Biochemist: Which surface of the target does this binder cover?

Structural biologist: The target is a YdhG-like domain-containing protein from Actinomycetes. The binder, a nanobody, covers an alanine-rich helix face, the loop and strand that follow it, and a patch near the N-terminus. All structures and binding effects here come from computation, not measurement.

Biochemist: The target sequence is: MAQNPTVEEFLATLDHPRADDVRRLRAAIMASNADLTEHVKWKAPSFCARGVDRVTFRLFPEDHLQLVFHRGAKPQETAGFAFGDDTGLLRWADTDRAVLTLGDSADVAAKQDAIVALVERWVRV

The starting nanobody is: QLQLVESGGGLVQAGGSMRLSCAASRNVVNYIMGWHRQAPGKQRELVAKIYEDYAYYADSVKGRFTISRDNTKNTVYLQMNSLKVEDTAVYYCAAMSPQRGETYWGQGTQVTVSS

Numbering is sequential along each chain, with no antibody scheme. What does Y51R in CDR2 do?

Structural biologist: That mutant is predicted to bind far more weakly. Binder Y51 lies against target R26, A27, M30 and A31 and hydrogen-bonds to R26 and E38. With arginine, no reliable binding arrangement emerges. A flexible, positive chain probably makes a poor substitute for a ring, especially beside target R26.

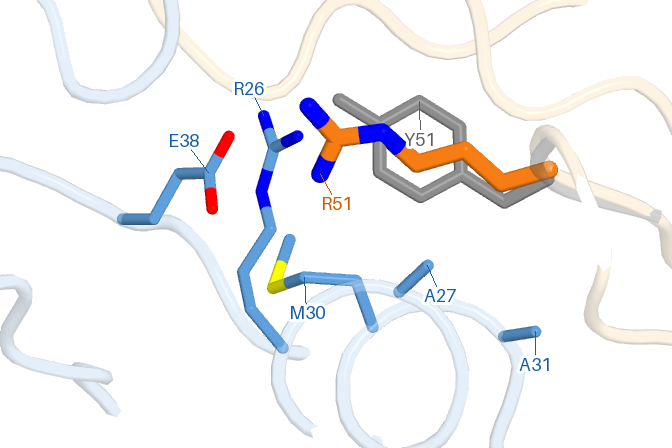
Y51R overlaid on the earlier pose, with the old side chain gray, the new one orange, and target R26, A27, M30, A31 and E38 blue. Here and below, any dashes link polar atoms that lie close in one sampled model; the discussion ignores those that don't recur across predictions.

Biochemist: What about I32V in CDR1?

Structural biologist: The modelled interface is essentially unchanged. Either side chain only grazes target M30, so one carbon fewer seems to matter little. The start remains the running best.

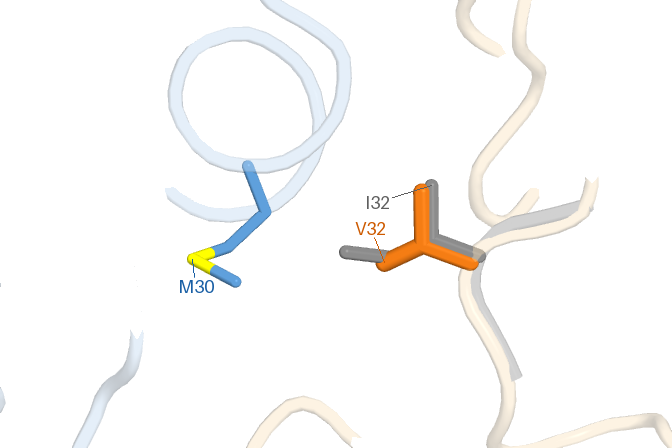
I32V beside target M30.

Biochemist: And Y51F?

Structural biologist: The modelled interface improves, making this the running best. Phenylalanine keeps the packing on target R26, A27, M30 and A31 but gives up the hydrogen bonds to R26 and E38. The ring seems to be the useful part; the hydroxyl's bonds may not repay the cost of removing it from water.

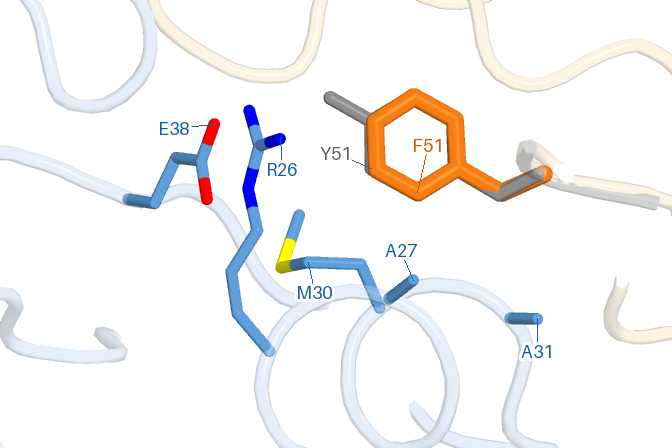
Y51F with target R26, A27, M30, A31 and E38.

Biochemist: With F51 in place, how does the neighbouring E52Y fare?

Structural biologist: It is predicted to bind more tightly and is carried forward. Binder E52 forms a salt bridge with target R26; tyrosine instead hydrogen-bonds to target E8, and both touch A27. Binder N30 loses its own hydrogen bond to that glutamate. Exposed salt bridges often contribute little, which may explain why the exchange pays.

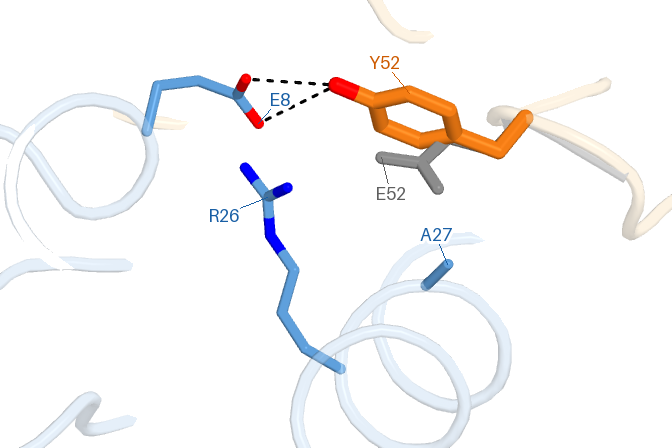
E52Y with target E8, R26 and A27.

Biochemist: What happens with K49M, also in CDR2?

Structural biologist: The modelled interface deteriorates sharply. Binder K49 rests on target A31 and hydrogen-bonds to the backbone of S32, just past the helix end. The mutant cannot be placed with confidence. Methionine has a similar reach but no amino group to donate that bond, a likely cause.

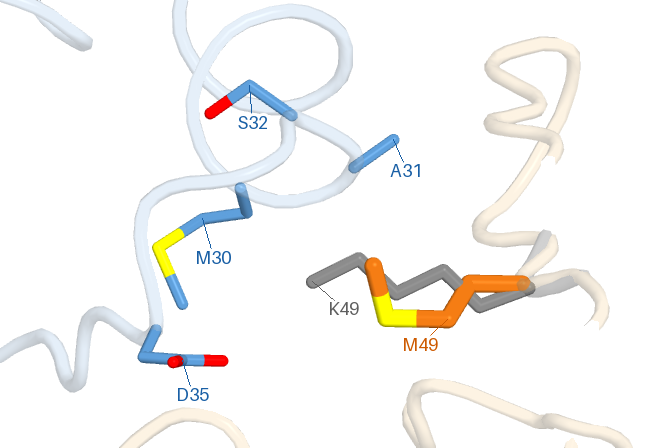
K49M overlaid on the earlier pose, near target M30, A31, S32 and D35.

Biochemist: And Y54V, further along that loop?

Structural biologist: This mutant is predicted to bind more weakly. Binder Y54 covers target A27 and A28 and reaches Q112, whereas valine keeps only the alanines. Binder Y52 also loses its contacts with target E8 and A27, although binder Q99 gains a hydrogen bond to target E8. Removing the ring appears to unsettle its neighbours.

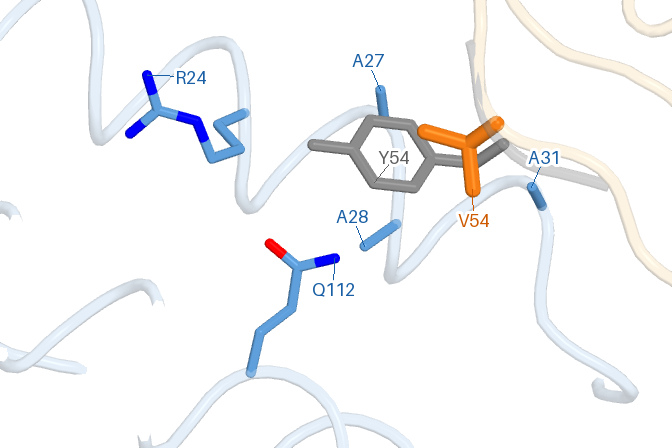
Y54V with target R24, A27, A28, A31 and Q112.

Biochemist: How does Y54M compare with the running best?

Structural biologist: Predicted binding is far weaker. The tyrosine's packing on target A27, A28 and Q112 gives way to an uncertain placement of the nanobody. Hydrophobic length apparently cannot stand in for a flat, rigid ring.

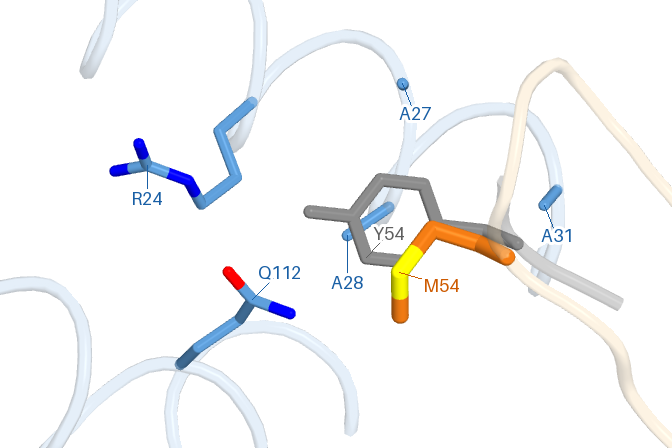
Y54M with target R24, A27, A28, A31 and Q112.

Biochemist: Back in CDR1, what does N30S do?

Structural biologist: It improves the modelled interface, so S30 joins F51 and Y52 in the running best. Binder N30 by now leans on target E8 without a hydrogen bond, and serine only brushes it. A smaller residue may leave that glutamate more room beside binder Y52, though the contacts do not establish this.

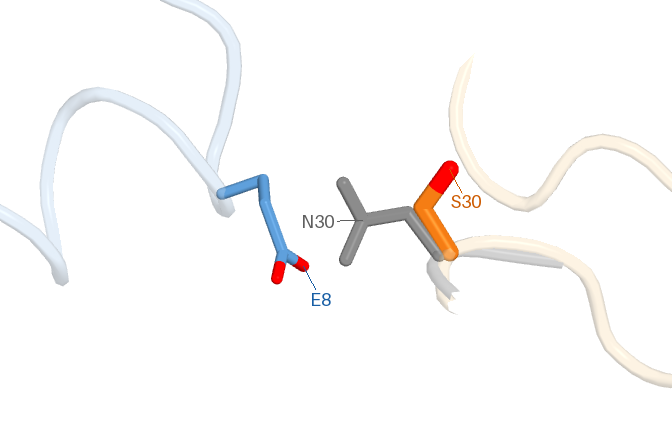
N30S beside target E8.

Biochemist: What about P98R in CDR3?

Structural biologist: The mutant is predicted to bind much more weakly. Binder P98 sits against E38 in the target's strand, and their backbones share a hydrogen bond. Arginine yields no dependable pose. Proline's rigidity may hold CDR3 in the shape that this pairing needs.

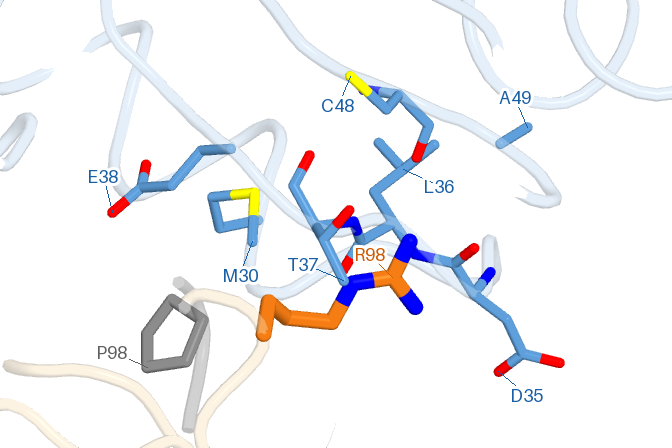
P98R overlaid on the earlier pose, near target M30, L36, T37 and E38.

Biochemist: And Y54L?

Structural biologist: The modelled interface deteriorates greatly. In the running best, Y54 spans target R24, A27, A28 and Q112; with leucine, the docking is uncertain. A branched chain probably cannot cover the helix as the ring does, though why valine is better tolerated is unclear.

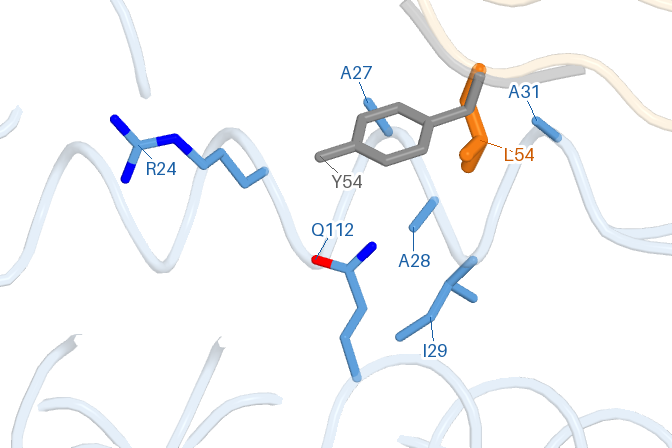
Y54L overlaid on the earlier pose, near target R24, A27, A28 and Q112.

Biochemist: What follows from Q99R in CDR3?

Structural biologist: Much weaker predicted binding. Both side chains touch target T6, but arginine loses glutamine's hydrogen bond to the backbone of target E38. Elsewhere, binder K49, Y52 and Y54 lose their packing on target A31, A27 and Q112, respectively. That suggests the replacement disturbs how the whole nanobody sits.

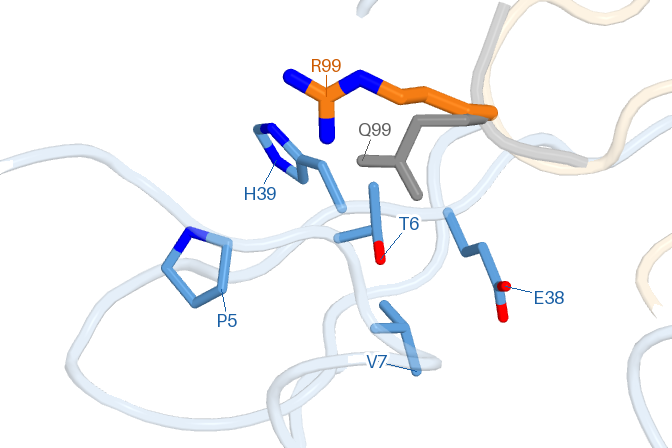
Q99R with target P5, T6, V7, E38 and H39.

Biochemist: How does K49Y fare?

Structural biologist: It is predicted to bind far more weakly. Binder K49 now lies along target A31 and S32 and donates hydrogen bonds to the backbone of S32 and A34. Tyrosine gives no trustworthy arrangement, perhaps because its bulky ring cannot bring a donor to the same spot.

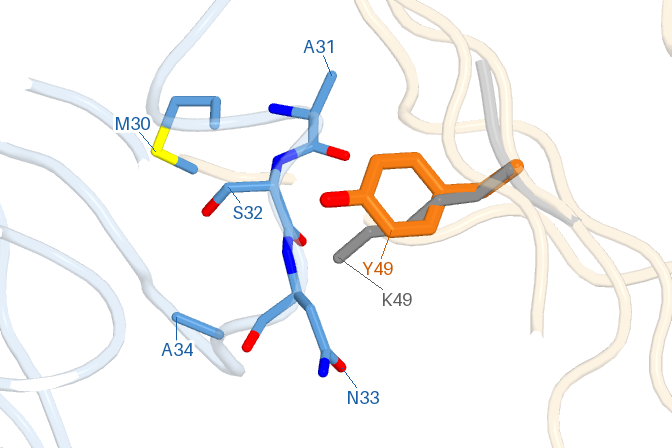
K49Y overlaid on the earlier pose, near target A31, S32, N33 and A34.

Biochemist: And K49H?

Structural biologist: The modelled interface deteriorates severely, leaving the nanobody's position unresolved. Histidine can donate hydrogen bonds, but it is shorter and mostly uncharged, so it probably cannot reproduce lysine's hold on the backbone of target S32 and A34.

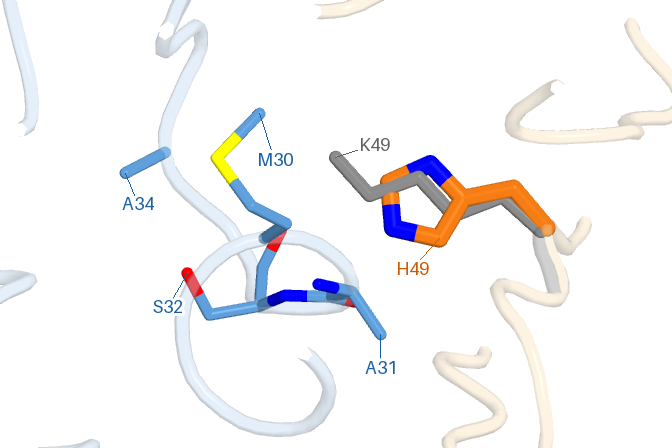
K49H overlaid on the earlier pose, near target M30, A31, S32 and A34.

Biochemist: What does Y54E do?

Structural biologist: That replacement is predicted to weaken binding greatly, and no convincing complex emerges. Glutamate might in principle pair with target R24, but it removes the ring and would bring a charge against target A27 and A28, likely a poor match for their methyl groups.

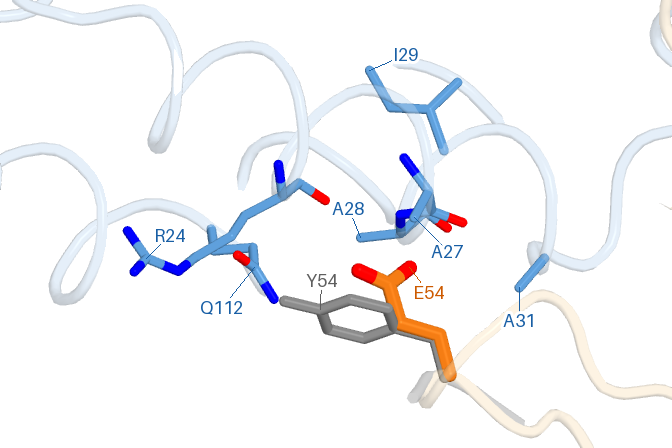
Y54E overlaid on the earlier pose, near target R24, A27, A28 and Q112.

Biochemist: And P98Y?

Structural biologist: The modelled interface deteriorates markedly. No reliable pose remains to show the backbone pairing with target E38. As with arginine, lost rigidity or added bulk could be responsible, and these mutants do not separate the two.

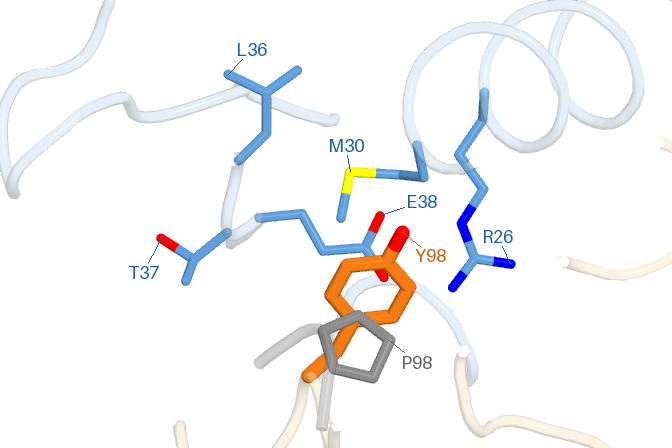
P98Y overlaid on the earlier pose, near target R26, M30, L36, T37 and E38.

Biochemist: What about E102K, also in CDR3?

Structural biologist: It is predicted to bind much more weakly. Neither residue touches the target consistently, so the contacts do not explain this. Reversing the charge might alter the loop's shape or its electrostatics.

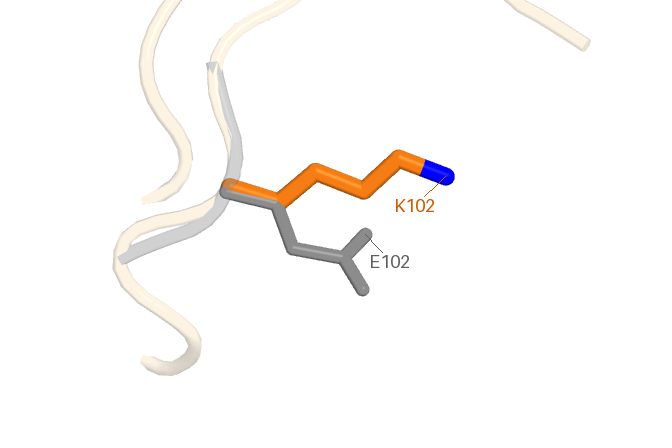
E102K, with no target residue near enough to be drawn.

Biochemist: And K49N?

Structural biologist: Predicted binding is far weaker, with no well-defined placement. Asparagine is polar but short and neutral, so it probably cannot reach the backbone of target S32 and A34 as lysine does. The running best keeps K49.

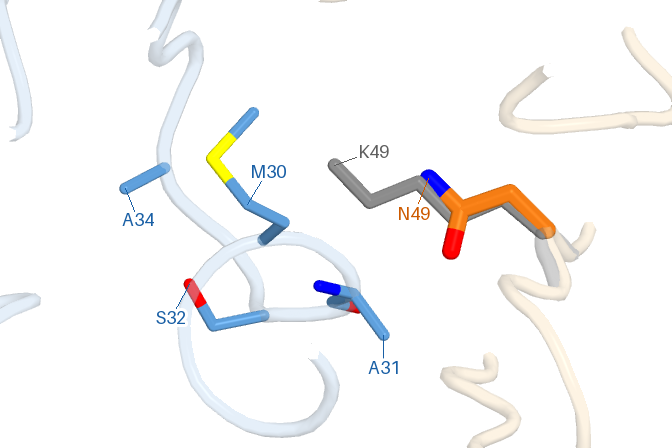
K49N overlaid on the earlier pose, near target M30, A31, S32 and A34.

Biochemist: Which design is best overall?

Structural biologist: The one carrying N30S, Y51F and E52Y. It is predicted to bind far more tightly than the start, and its interface is modelled with confidence.

Its sequence is: QLQLVESGGGLVQAGGSMRLSCAASRNVVSYIMGWHRQAPGKQRELVAKIFYDYAYYADSVKGRFTISRDNTKNTVYLQMNSLKVEDTAVYYCAAMSPQRGETYWGQGTQVTVSS

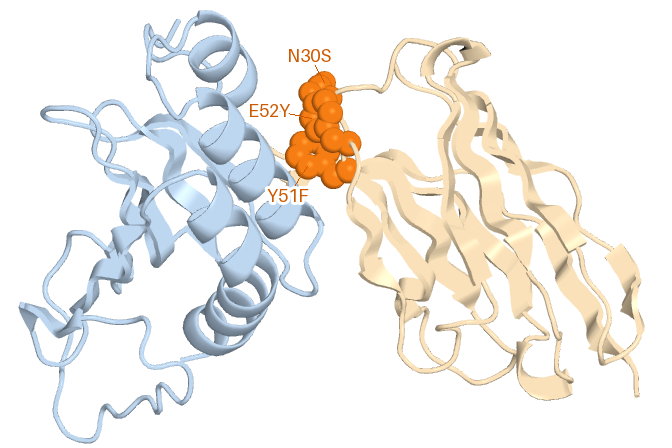
The whole final complex, with the target pale blue, the binder pale orange, and binder S30, F51 and Y52 as orange spheres.

Biochemist: So what does this target want from a binder?

Structural biologist: The predictions favor aromatic rings from CDR2 across the alanine-rich helix: binder F51 over target R26, A27, M30 and A31, binder Y54 over target R24, A27, A28 and Q112, and binder Y52 touching target A27 while hydrogen-bonding to E8. Near that glutamate, they prefer a small serine to asparagine at binder position 30.

They also favor hydrogen bonds to the target's backbone. Binder K49 offers a long, positive donor to the loop after the helix, while rigid P98 and neutral, polar Q99 engage target E38. Binder Y56 hydrogen-bonds to target N33, though no mutant tests it, and binder position 32, beside target M30, accepts isoleucine or valine in the starting design.

The predictions argue against arginine at binder position 51, aliphatic or acidic side chains at 54, replacing K49, bulky residues at 98, arginine at 99, and lysine at 102, even though that position makes no steady contact with the target.